# Designing a nanobody against an ACB domain-containing protein

The target is a eukaryotic ACB domain-containing protein: MPKTFEEAAAAIKDWNPTNQPSNDDKLTIYALYKQATVGDNNTPRPGMFDLTGKAKHDAWTAKKGLSQEDAKAAYVAEVERQMSVYQ

The starting nanobody, numbered sequentially along the chain: EVQLVESGGGLVRAGGSLRLSCAASLRTGPGYTLTMGWFRQDPGKEREFVAAINLVLDETSYPDSVKGRFTISKDNARNAVYLQMNNLKPEDTAVYYCAVRINNFIRDDERLYWGQGTQVTVSS

Computed backbone of the complex, before any changes:
């Protein structure tokens, strides 16, 4: 059976593959999670010292306009894709 | 637990150079990323951002006040970052603090640690 959004989020929490996902793949998971749980990113862009936060912020901002329901479906699909690719 | 050890401060004449070091004891897990950097502060004033490097993305960041004069770099073998400060000016005089921002790419889990500071004094 396909994972629910909640099951996919729980699976990601303890997921530790030997072959780690790329930084872009990690950011995609984060961005879809935030779009699914919060919606569009309306927070200010982080400052000069928060370089990881800037990357996360920008990835989430790129999902603007995707409904929370569609973001949940995309999140589940992406988690399942990454877990099949990275072991 | 993150432990930060700073060194390399001192007294130097204007136009001179110093290299600050910050060694970090890092215990991290999957999905983590680190940004290390430097701030400086005169007593009674707010800390001013000086330089940052993201150890995973290899991106660096500097304010205009130090661009072209200061360079941040990393040394993975020594688990350290360095701030090379060239063409120093009296206004660069401050206590310099190493900082580490630990972030997770997937979760909203962010922690910020500060070193104890090292004095840099630039005489005219």
């Amino acid at each position: 059976m396909p994972k629910t959004f909640e099951e996919a989020a729980a699976a990601i929490k303890d997921w530790n593959p030997t072959n780690q996902p790329s930084n872009d793949d990690k950011l995609t998971i984060y961005a879809l999670y935030k779009q699914a749980t919060v919606g569009d990113n309306n927070t200010p862009r982080p400052g000069m010292f928060d370089l990881t936060g800037k990357a996360k912020h920008d990835a989430w901002t790129a999902k603007k306009g995707l409904s929370q329901e569609d973001a949940k479906a995309a999140y589940v699909a992406e988690v399942e894709r990454q877990m099949s690719v990275y072991q | 637990e993150v432990q930060l050890v700073e060194s390399g401060g001192g007294l130097v004449r204007a136009g001179g150079s110093l290299r600050l070091s910050c060694a970090a004891s890092l215990r991290t897990g999957p999905g983590y990323t680190l940004t290390m950097g430097w701030f400086r502060q005169d007593p009674g004033k707010e800390r001013e951002f000086v330089a940052a490097i993201n150890l995973v993305l290899d991106e660096t960041s500097y304010p205009d006040s130090v661009k072209g004069r200061f360079t941040i770099s990393k040394d993975n073998a020594r688990n350290a970052v360095y701030l090379q400060m060239n063409n120093l000016k009296p206004e660069d005089t401050a206590v310099y603090y190493c900082a580490v921002r630990i972030n997770n790419f997937i979760r909203d889990d962010e922690r910020l640690y500060w070193g104890q500071g090292t004095q840099v004094t630039v005489s005219s």

Every structure and binding effect below is a model's prediction, not an experimental result.

## Around the target's Met48 and Phe49

The first candidate is L112W, at a CDR3 leucine that rests against the target's Phe49. It is predicted to be neutral, so the starting design remains the template. Tryptophan keeps the Phe49 contact, while nanobody contacts elsewhere shift both ways: Glu110 gains a salt bridge to target Lys56, and Arg107 loses its backbone hydrogen bond there.

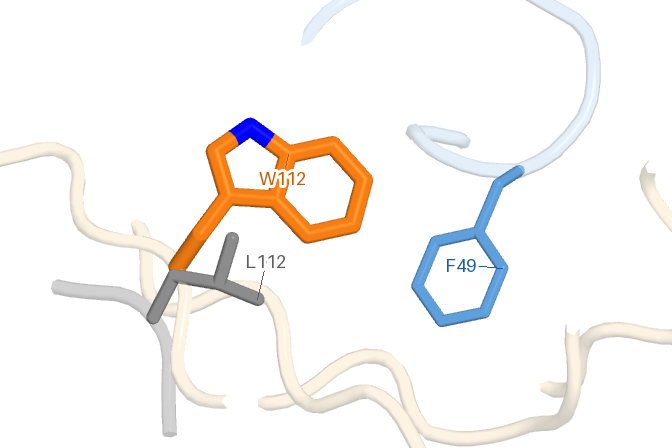
L112W beside target Phe49, with the old side chain gray, the new one orange and target residues blue. Throughout, dashed lines are the polar contacts of just the one model drawn; the text goes by what most predictions agree on, which may be fewer bonds.

S61D replaces a CDR2 serine that contacts the target's Met48 and hydrogen-bonds to its backbone. Computed binding is about the same, and the serine stays. Aspartate only grazes target Met48 and Lys54, but a new hydrogen bond from nanobody Arg101 to the target's Phe49 backbone may compensate.

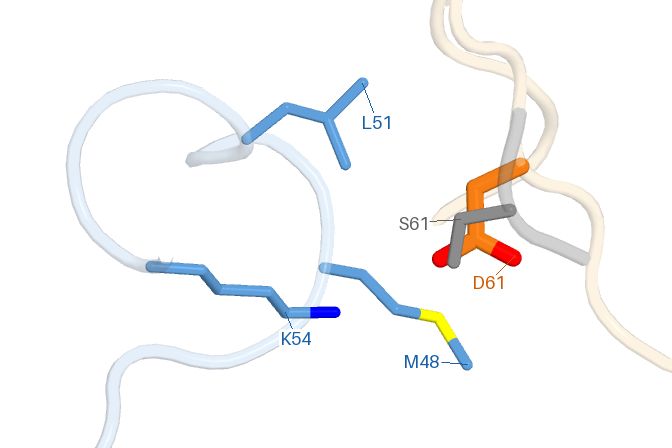
S61D with target Met48, Leu51 and Lys54.

G37R puts arginine in place of a CDR1 glycine at the fringe of the target's Phe49. The mutation is predicted to destabilize the complex and is dropped. The model cannot place this candidate reliably; a long, charged side chain may not fit beside the aromatic ring.

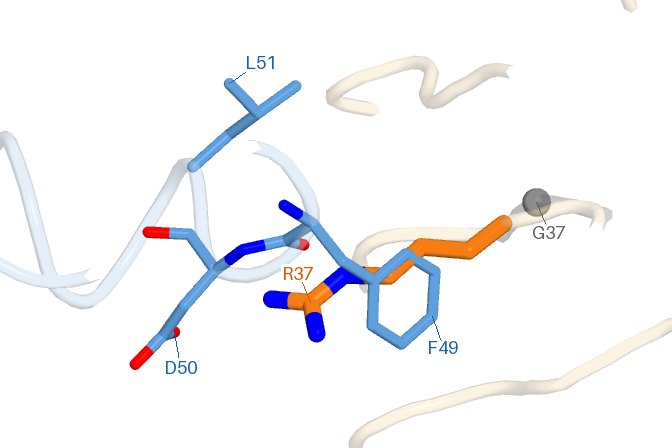
G37R overlaid on the template's pose, with target Phe49, Asp50 and Leu51.

## From Asn16 to Thr52

In CDR1, Pro30 lies against the target's Asn16. Changing it with P30D is predicted to be neutral, leaving the template as it is. Aspartate hydrogen-bonds to Asn16, but nanobody Asn103 loses its bond to target Lys56, perhaps an even trade.

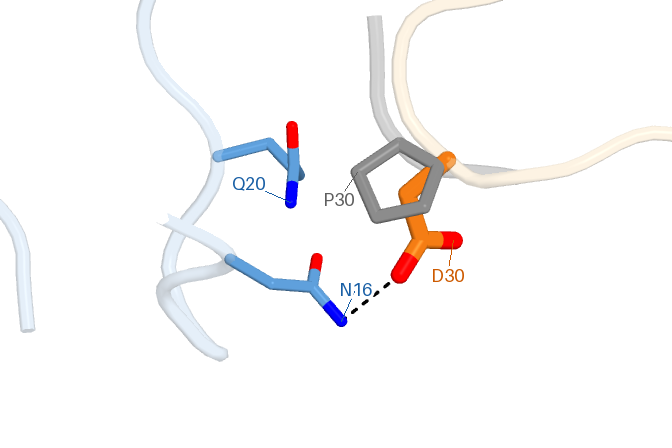
P30D near target Asn16 and Gln20.

N103S shortens that CDR3 asparagine, which touches the target's Thr52 as well as bonding to Lys56. Computed binding goes up, and this candidate becomes the template. Serine keeps the Thr52 contact and gives up the hydrogen bond. The contacts do not explain the gain, though a smaller residue might sit more comfortably in the loop.

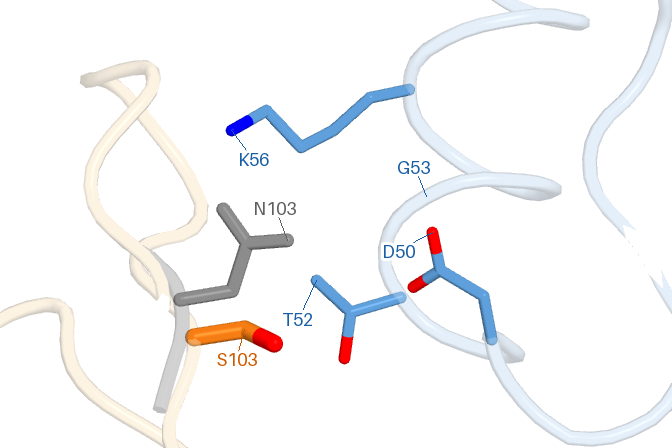
N103S with target Asp50, Thr52, Gly53 and Lys56.

T35L alters a CDR1 threonine nestled against the target's Phe49 and Leu51. The result is a large predicted loss, and threonine stays. No dependable binding arrangement emerges. Leucine might seem suited to such hydrophobic neighbors, but the space is probably too tight for a longer side chain.

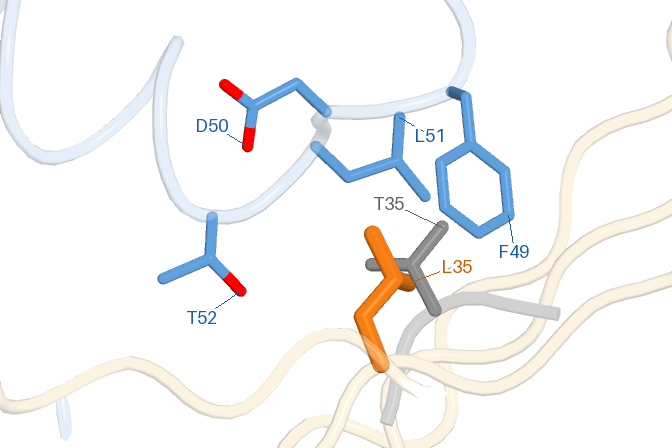
T35L with target Phe49, Asp50, Leu51 and Thr52.

## Tyr30, Leu51 and their neighbors

In the template, CDR3's Asp108 hydrogen-bonds to the target's Tyr30 and forms salt bridges with Lys34 and Lys56. D108E leaves computed binding essentially unchanged and is not adopted. Glutamate holds on to Tyr30 and Lys34, though not Lys56, suggesting some latitude in the acid's length.

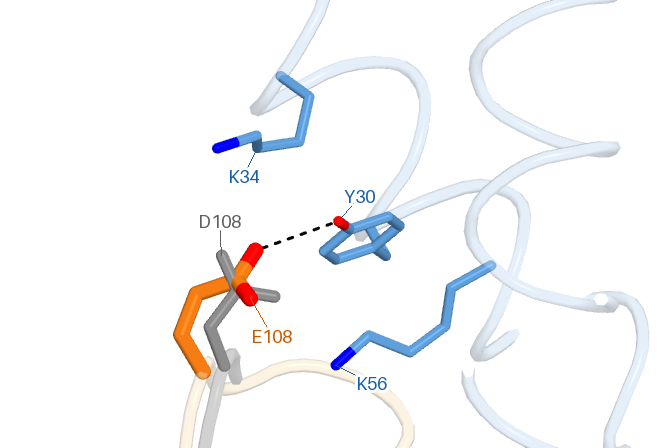
D108E among target Tyr30, Lys34 and Lys56.

I53L rearranges the branching of a CDR2 side chain that only brushes the target's Leu51. The predicted effect is neutral, so isoleucine remains. Leucine is just as peripheral, which likely leaves little to gain or lose.

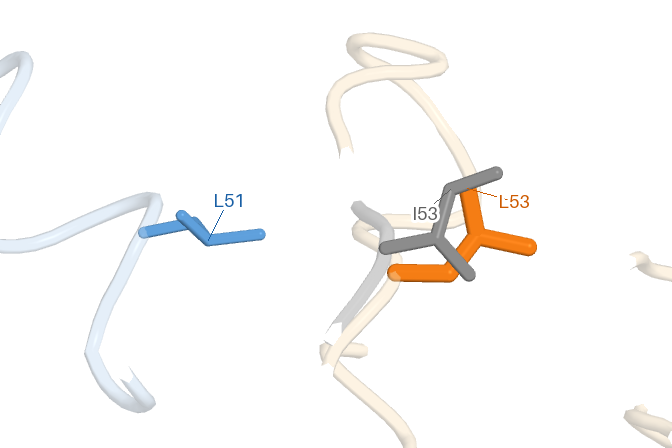
I53L next to target Leu51.

Thr33 in CDR1 leans against the target's Thr52. With T33N, computed binding goes down, and the mutation is discarded. Asparagine makes a hydrogen bond to Thr52 in place of the packing contact. Threonine's compact, branched shape may be worth more here than that bond.

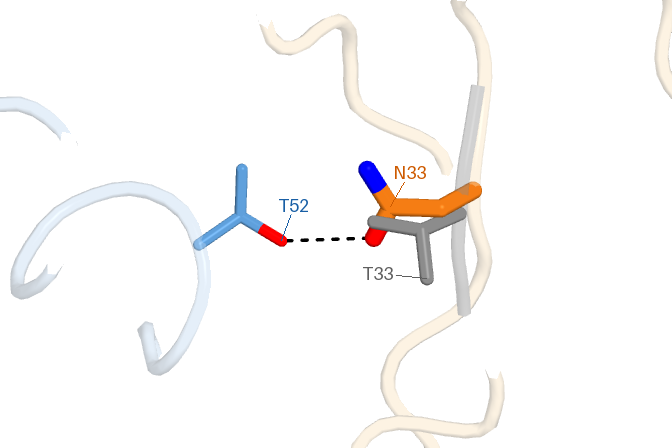
T33N next to target Thr52.

## The Lys26 helix and nearby loops

G37L/F105W changes both the glycine near the target's Phe49 and a CDR3 phenylalanine that contacts target Asn23, Lys26, Leu27 and Thr52. The pair is predicted to be strongly deleterious and is left behind. The modelled placement is too uncertain to read contacts from. Both mutations add bulk, so crowding is plausible, but neither can be blamed individually.

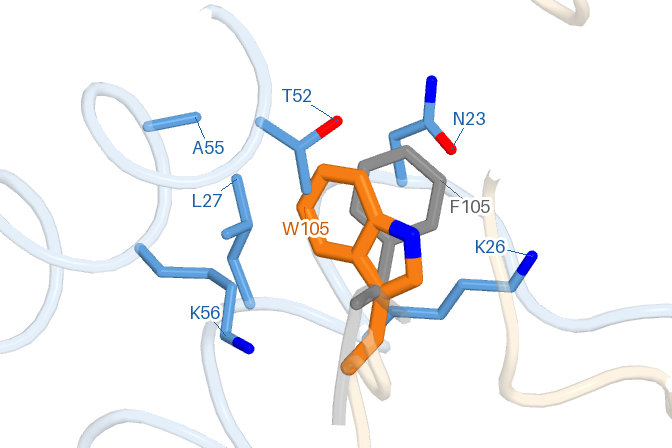
F105W with target Asn23, Lys26, Leu27, Thr52, Ala55 and Lys56.

P30L/L112V revisits the proline beside the target's Asn16 and the leucine on its Phe49. Computed binding holds steady, as does the template. Leu30 reaches target Trp15 and Pro21, while the shorter Val112 nearly lets go of Phe49. The effects may cancel, or both positions may simply be permissive, as their earlier mutations suggest.

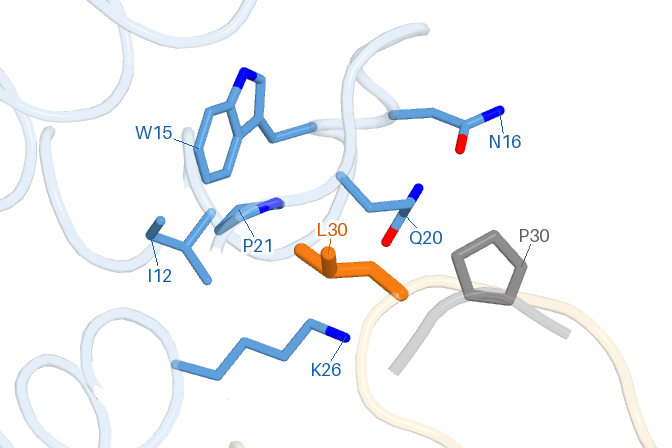
P30L with target Ile12, Trp15, Asn16, Gln20, Pro21 and Lys26.

G31N adds a side chain to a CDR1 glycine that scarcely reaches the target's Lys26. This brings a large predicted gain and a new template, carrying G31N/N103S. Asn31 hydrogen-bonds to Lys26, whose amino group is a natural donor for an amide oxygen. Elsewhere on the nanobody, Ile106 gains contact with target Ile12 and Ile29, Glu110 pairs with target Lys56, and Leu112 leaves Phe49. The benefit probably combines the new bond with better seating of CDR3.

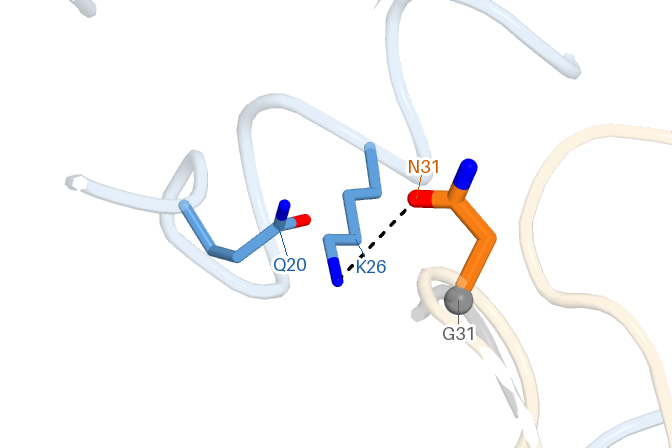
G31N near target Gln20 and Lys26.

## Asp50 and the surface facing CDR3

T35Q tries a polar replacement for the threonine against the target's Phe49 and Leu51. It is predicted to be deleterious and is not kept. Glutamine lies along target Asp50, Leu51 and Thr52, hydrogen-bonding to Asp50 and to the Leu51 and Thr52 backbone, but it loses Phe49. Together with T35L, this suggests that a compact fit matters more here than added hydrogen bonds.

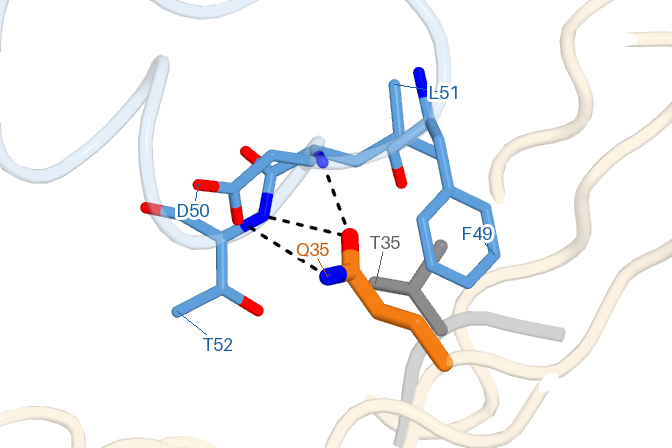
T35Q with target Phe49, Asp50, Leu51 and Thr52.

R101L/F105L changes two CDR3 residues. Arg101 contacts the target's Phe49 and forms a salt bridge with Asp50, while Phe105 touches target Asn23, Lys26, Leu27 and Thr52. The pair is predicted to stabilize the complex substantially, and both mutations join the template.

Leu101 still lies against Phe49 and Asp50, without the salt bridge, and Leu105 keeps its predecessor's partners except Thr52. Nanobody Thr33 gains a hydrogen bond to Thr52, while Glu110 loses its link to target Lys56. Smaller hydrophobic residues may let the loop settle better, and leucine avoids the cost of stripping water from a charged group. Neither mutation is tested alone, so the credit cannot be divided.

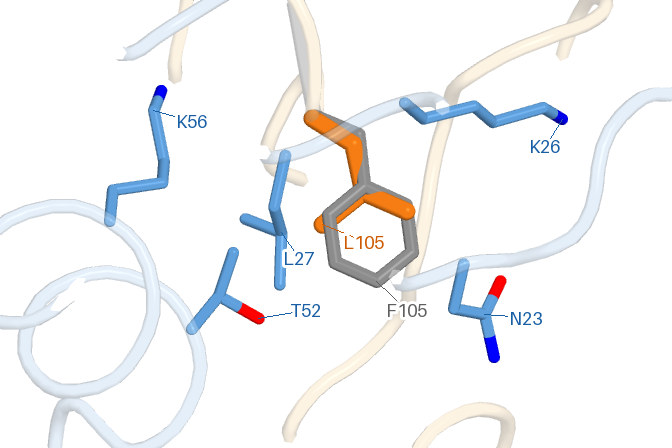
F105L with target Asn23, Lys26, Leu27, Thr52 and Lys56.

D108E returns on this template, where the aspartate rests against and hydrogen-bonds to the target's Tyr30 and pairs with Lys34 and Lys56. The prediction is again neutral, and aspartate stays. Glutamate preserves all these interactions, so the carboxylate probably matters more than its reach.

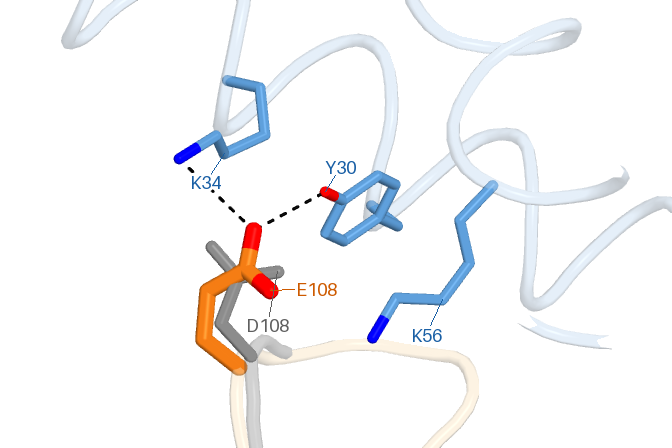
D108E on the updated template, with target Tyr30, Lys34 and Lys56.

## Asn23, Lys56 and Ile29

V56G removes a CDR2 side chain that skims the target's Asn23. Computed binding hardly moves, and valine is retained. Glycine's backbone hydrogen-bonds to Asn23, but this may be offset as nanobody Thr33 loses its bond to target Thr52 and Leu105 slips off target Leu27.

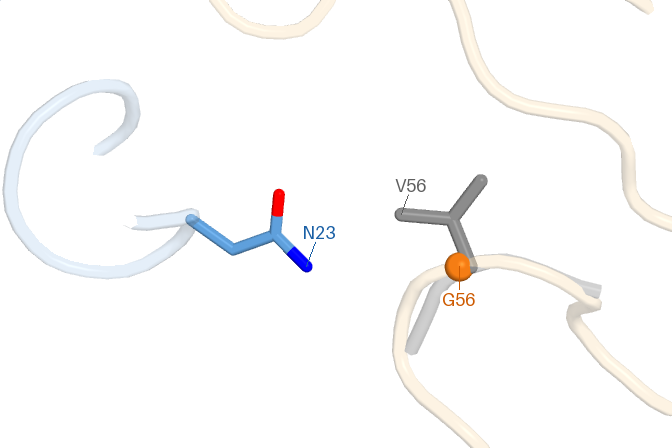
V56G beside target Asn23.

R107A trims a CDR3 arginine whose backbone hydrogen-bonds to the target's Lys56. It is predicted to be neutral, with no change of template. Alanine makes the same bond, which likely explains why the long side chain is dispensable. In CDR1, Pro30 trades target Asn16 for a backbone bond to Lys26, and Asn31 packs less closely against that lysine.

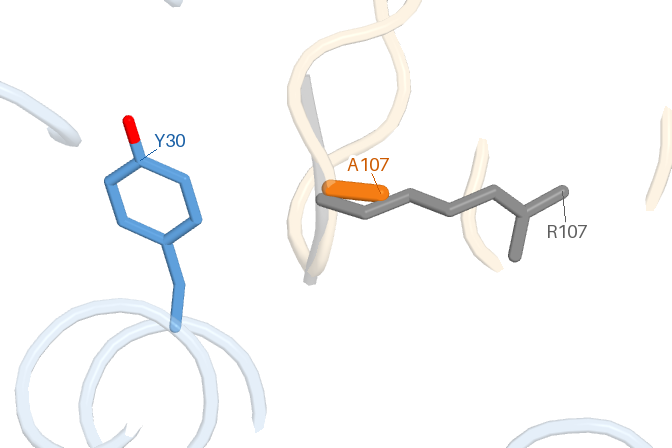
R107A near target Tyr30.

T60I/R107T changes the same arginine along with a CDR2 threonine in marginal contact with the target's Leu51. There is no appreciable predicted gain or loss, so neither is carried forward. Ile60 stays peripheral, and Thr107 keeps the backbone bond to target Lys56. Nanobody Pro30 shifts as before, while Asp108 loses its Tyr30 packing and Lys56 salt bridge. Neither mutated side chain appears central to the interface.

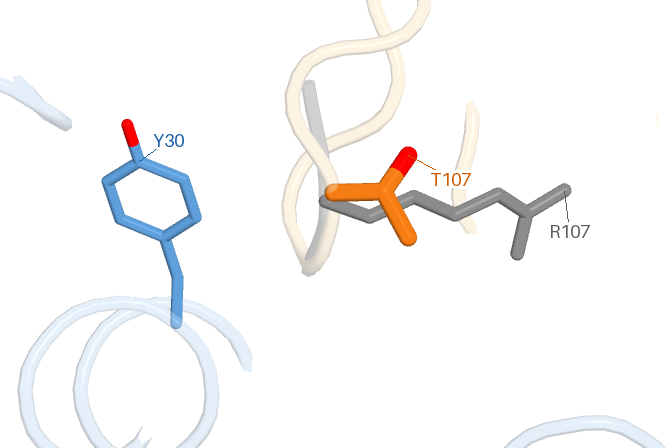
R107T near target Tyr30.

I106D introduces an acid at a CDR3 isoleucine that sits against the target's Lys26 and Ile29. Computed binding goes down sharply, and the mutation is rejected. Aspartate touches Lys26 without forming a salt bridge and loses Ile29. CDR1 loosens too, with Asn31 releasing Lys26 and Pro30 leaving target Asn16. This spot probably needs a hydrophobic partner, despite the lysine's positive charge.

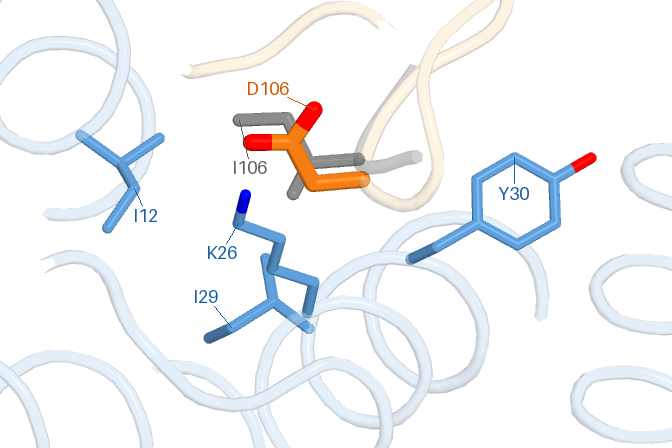
I106D with target Ile12, Lys26, Ile29 and Tyr30.

## What this target wants from a binder

The best design carries G31N/R101L/N103S/F105L, with a large predicted gain over the start and a confidently modelled interface.

Its sequence is: EVQLVESGGGLVRAGGSLRLSCAASLRTGPNYTLTMGWFRQDPGKEREFVAAINLVLDETSYPDSVKGRFTISKDNARNAVYLQMNNLKPEDTAVYYCAVLISNLIRDDERLYWGQGTQVTVSS

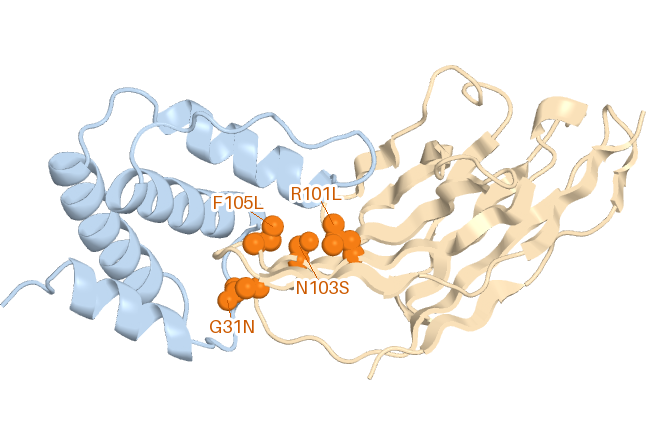
The whole final complex, with the target pale blue, the nanobody pale orange and side chains that differ from the start as orange spheres.

The predictions favor a close, largely hydrophobic fit around the target's Phe49, supplied by nanobody Thr35, Phe39, Phe49, Ala52, Ala99 and Leu101. Position 35 does best as a compact threonine, and position 37 as glycine. Facing the target's Thr52, the preferred nanobody residues are also small: Thr33 and Ser103.

Along the target's Lys26 helix, the predictions favor Asn31 as a hydrogen-bond partner and aliphatic side chains at nanobody positions 105 and 106, with Leu105 supported only in combination with Leu101. Either acid at position 108 suits the target's Tyr30, Lys34 and Lys56. Nanobody positions 30, 53, 56, 60, 61, 107 and 112 tolerate the replacements tried, without a predicted benefit.

The things to avoid are extra bulk near the target's Phe49, a charge against its Ile29, and trading snug packing for hydrogen bonds at nanobody positions 33 and 35.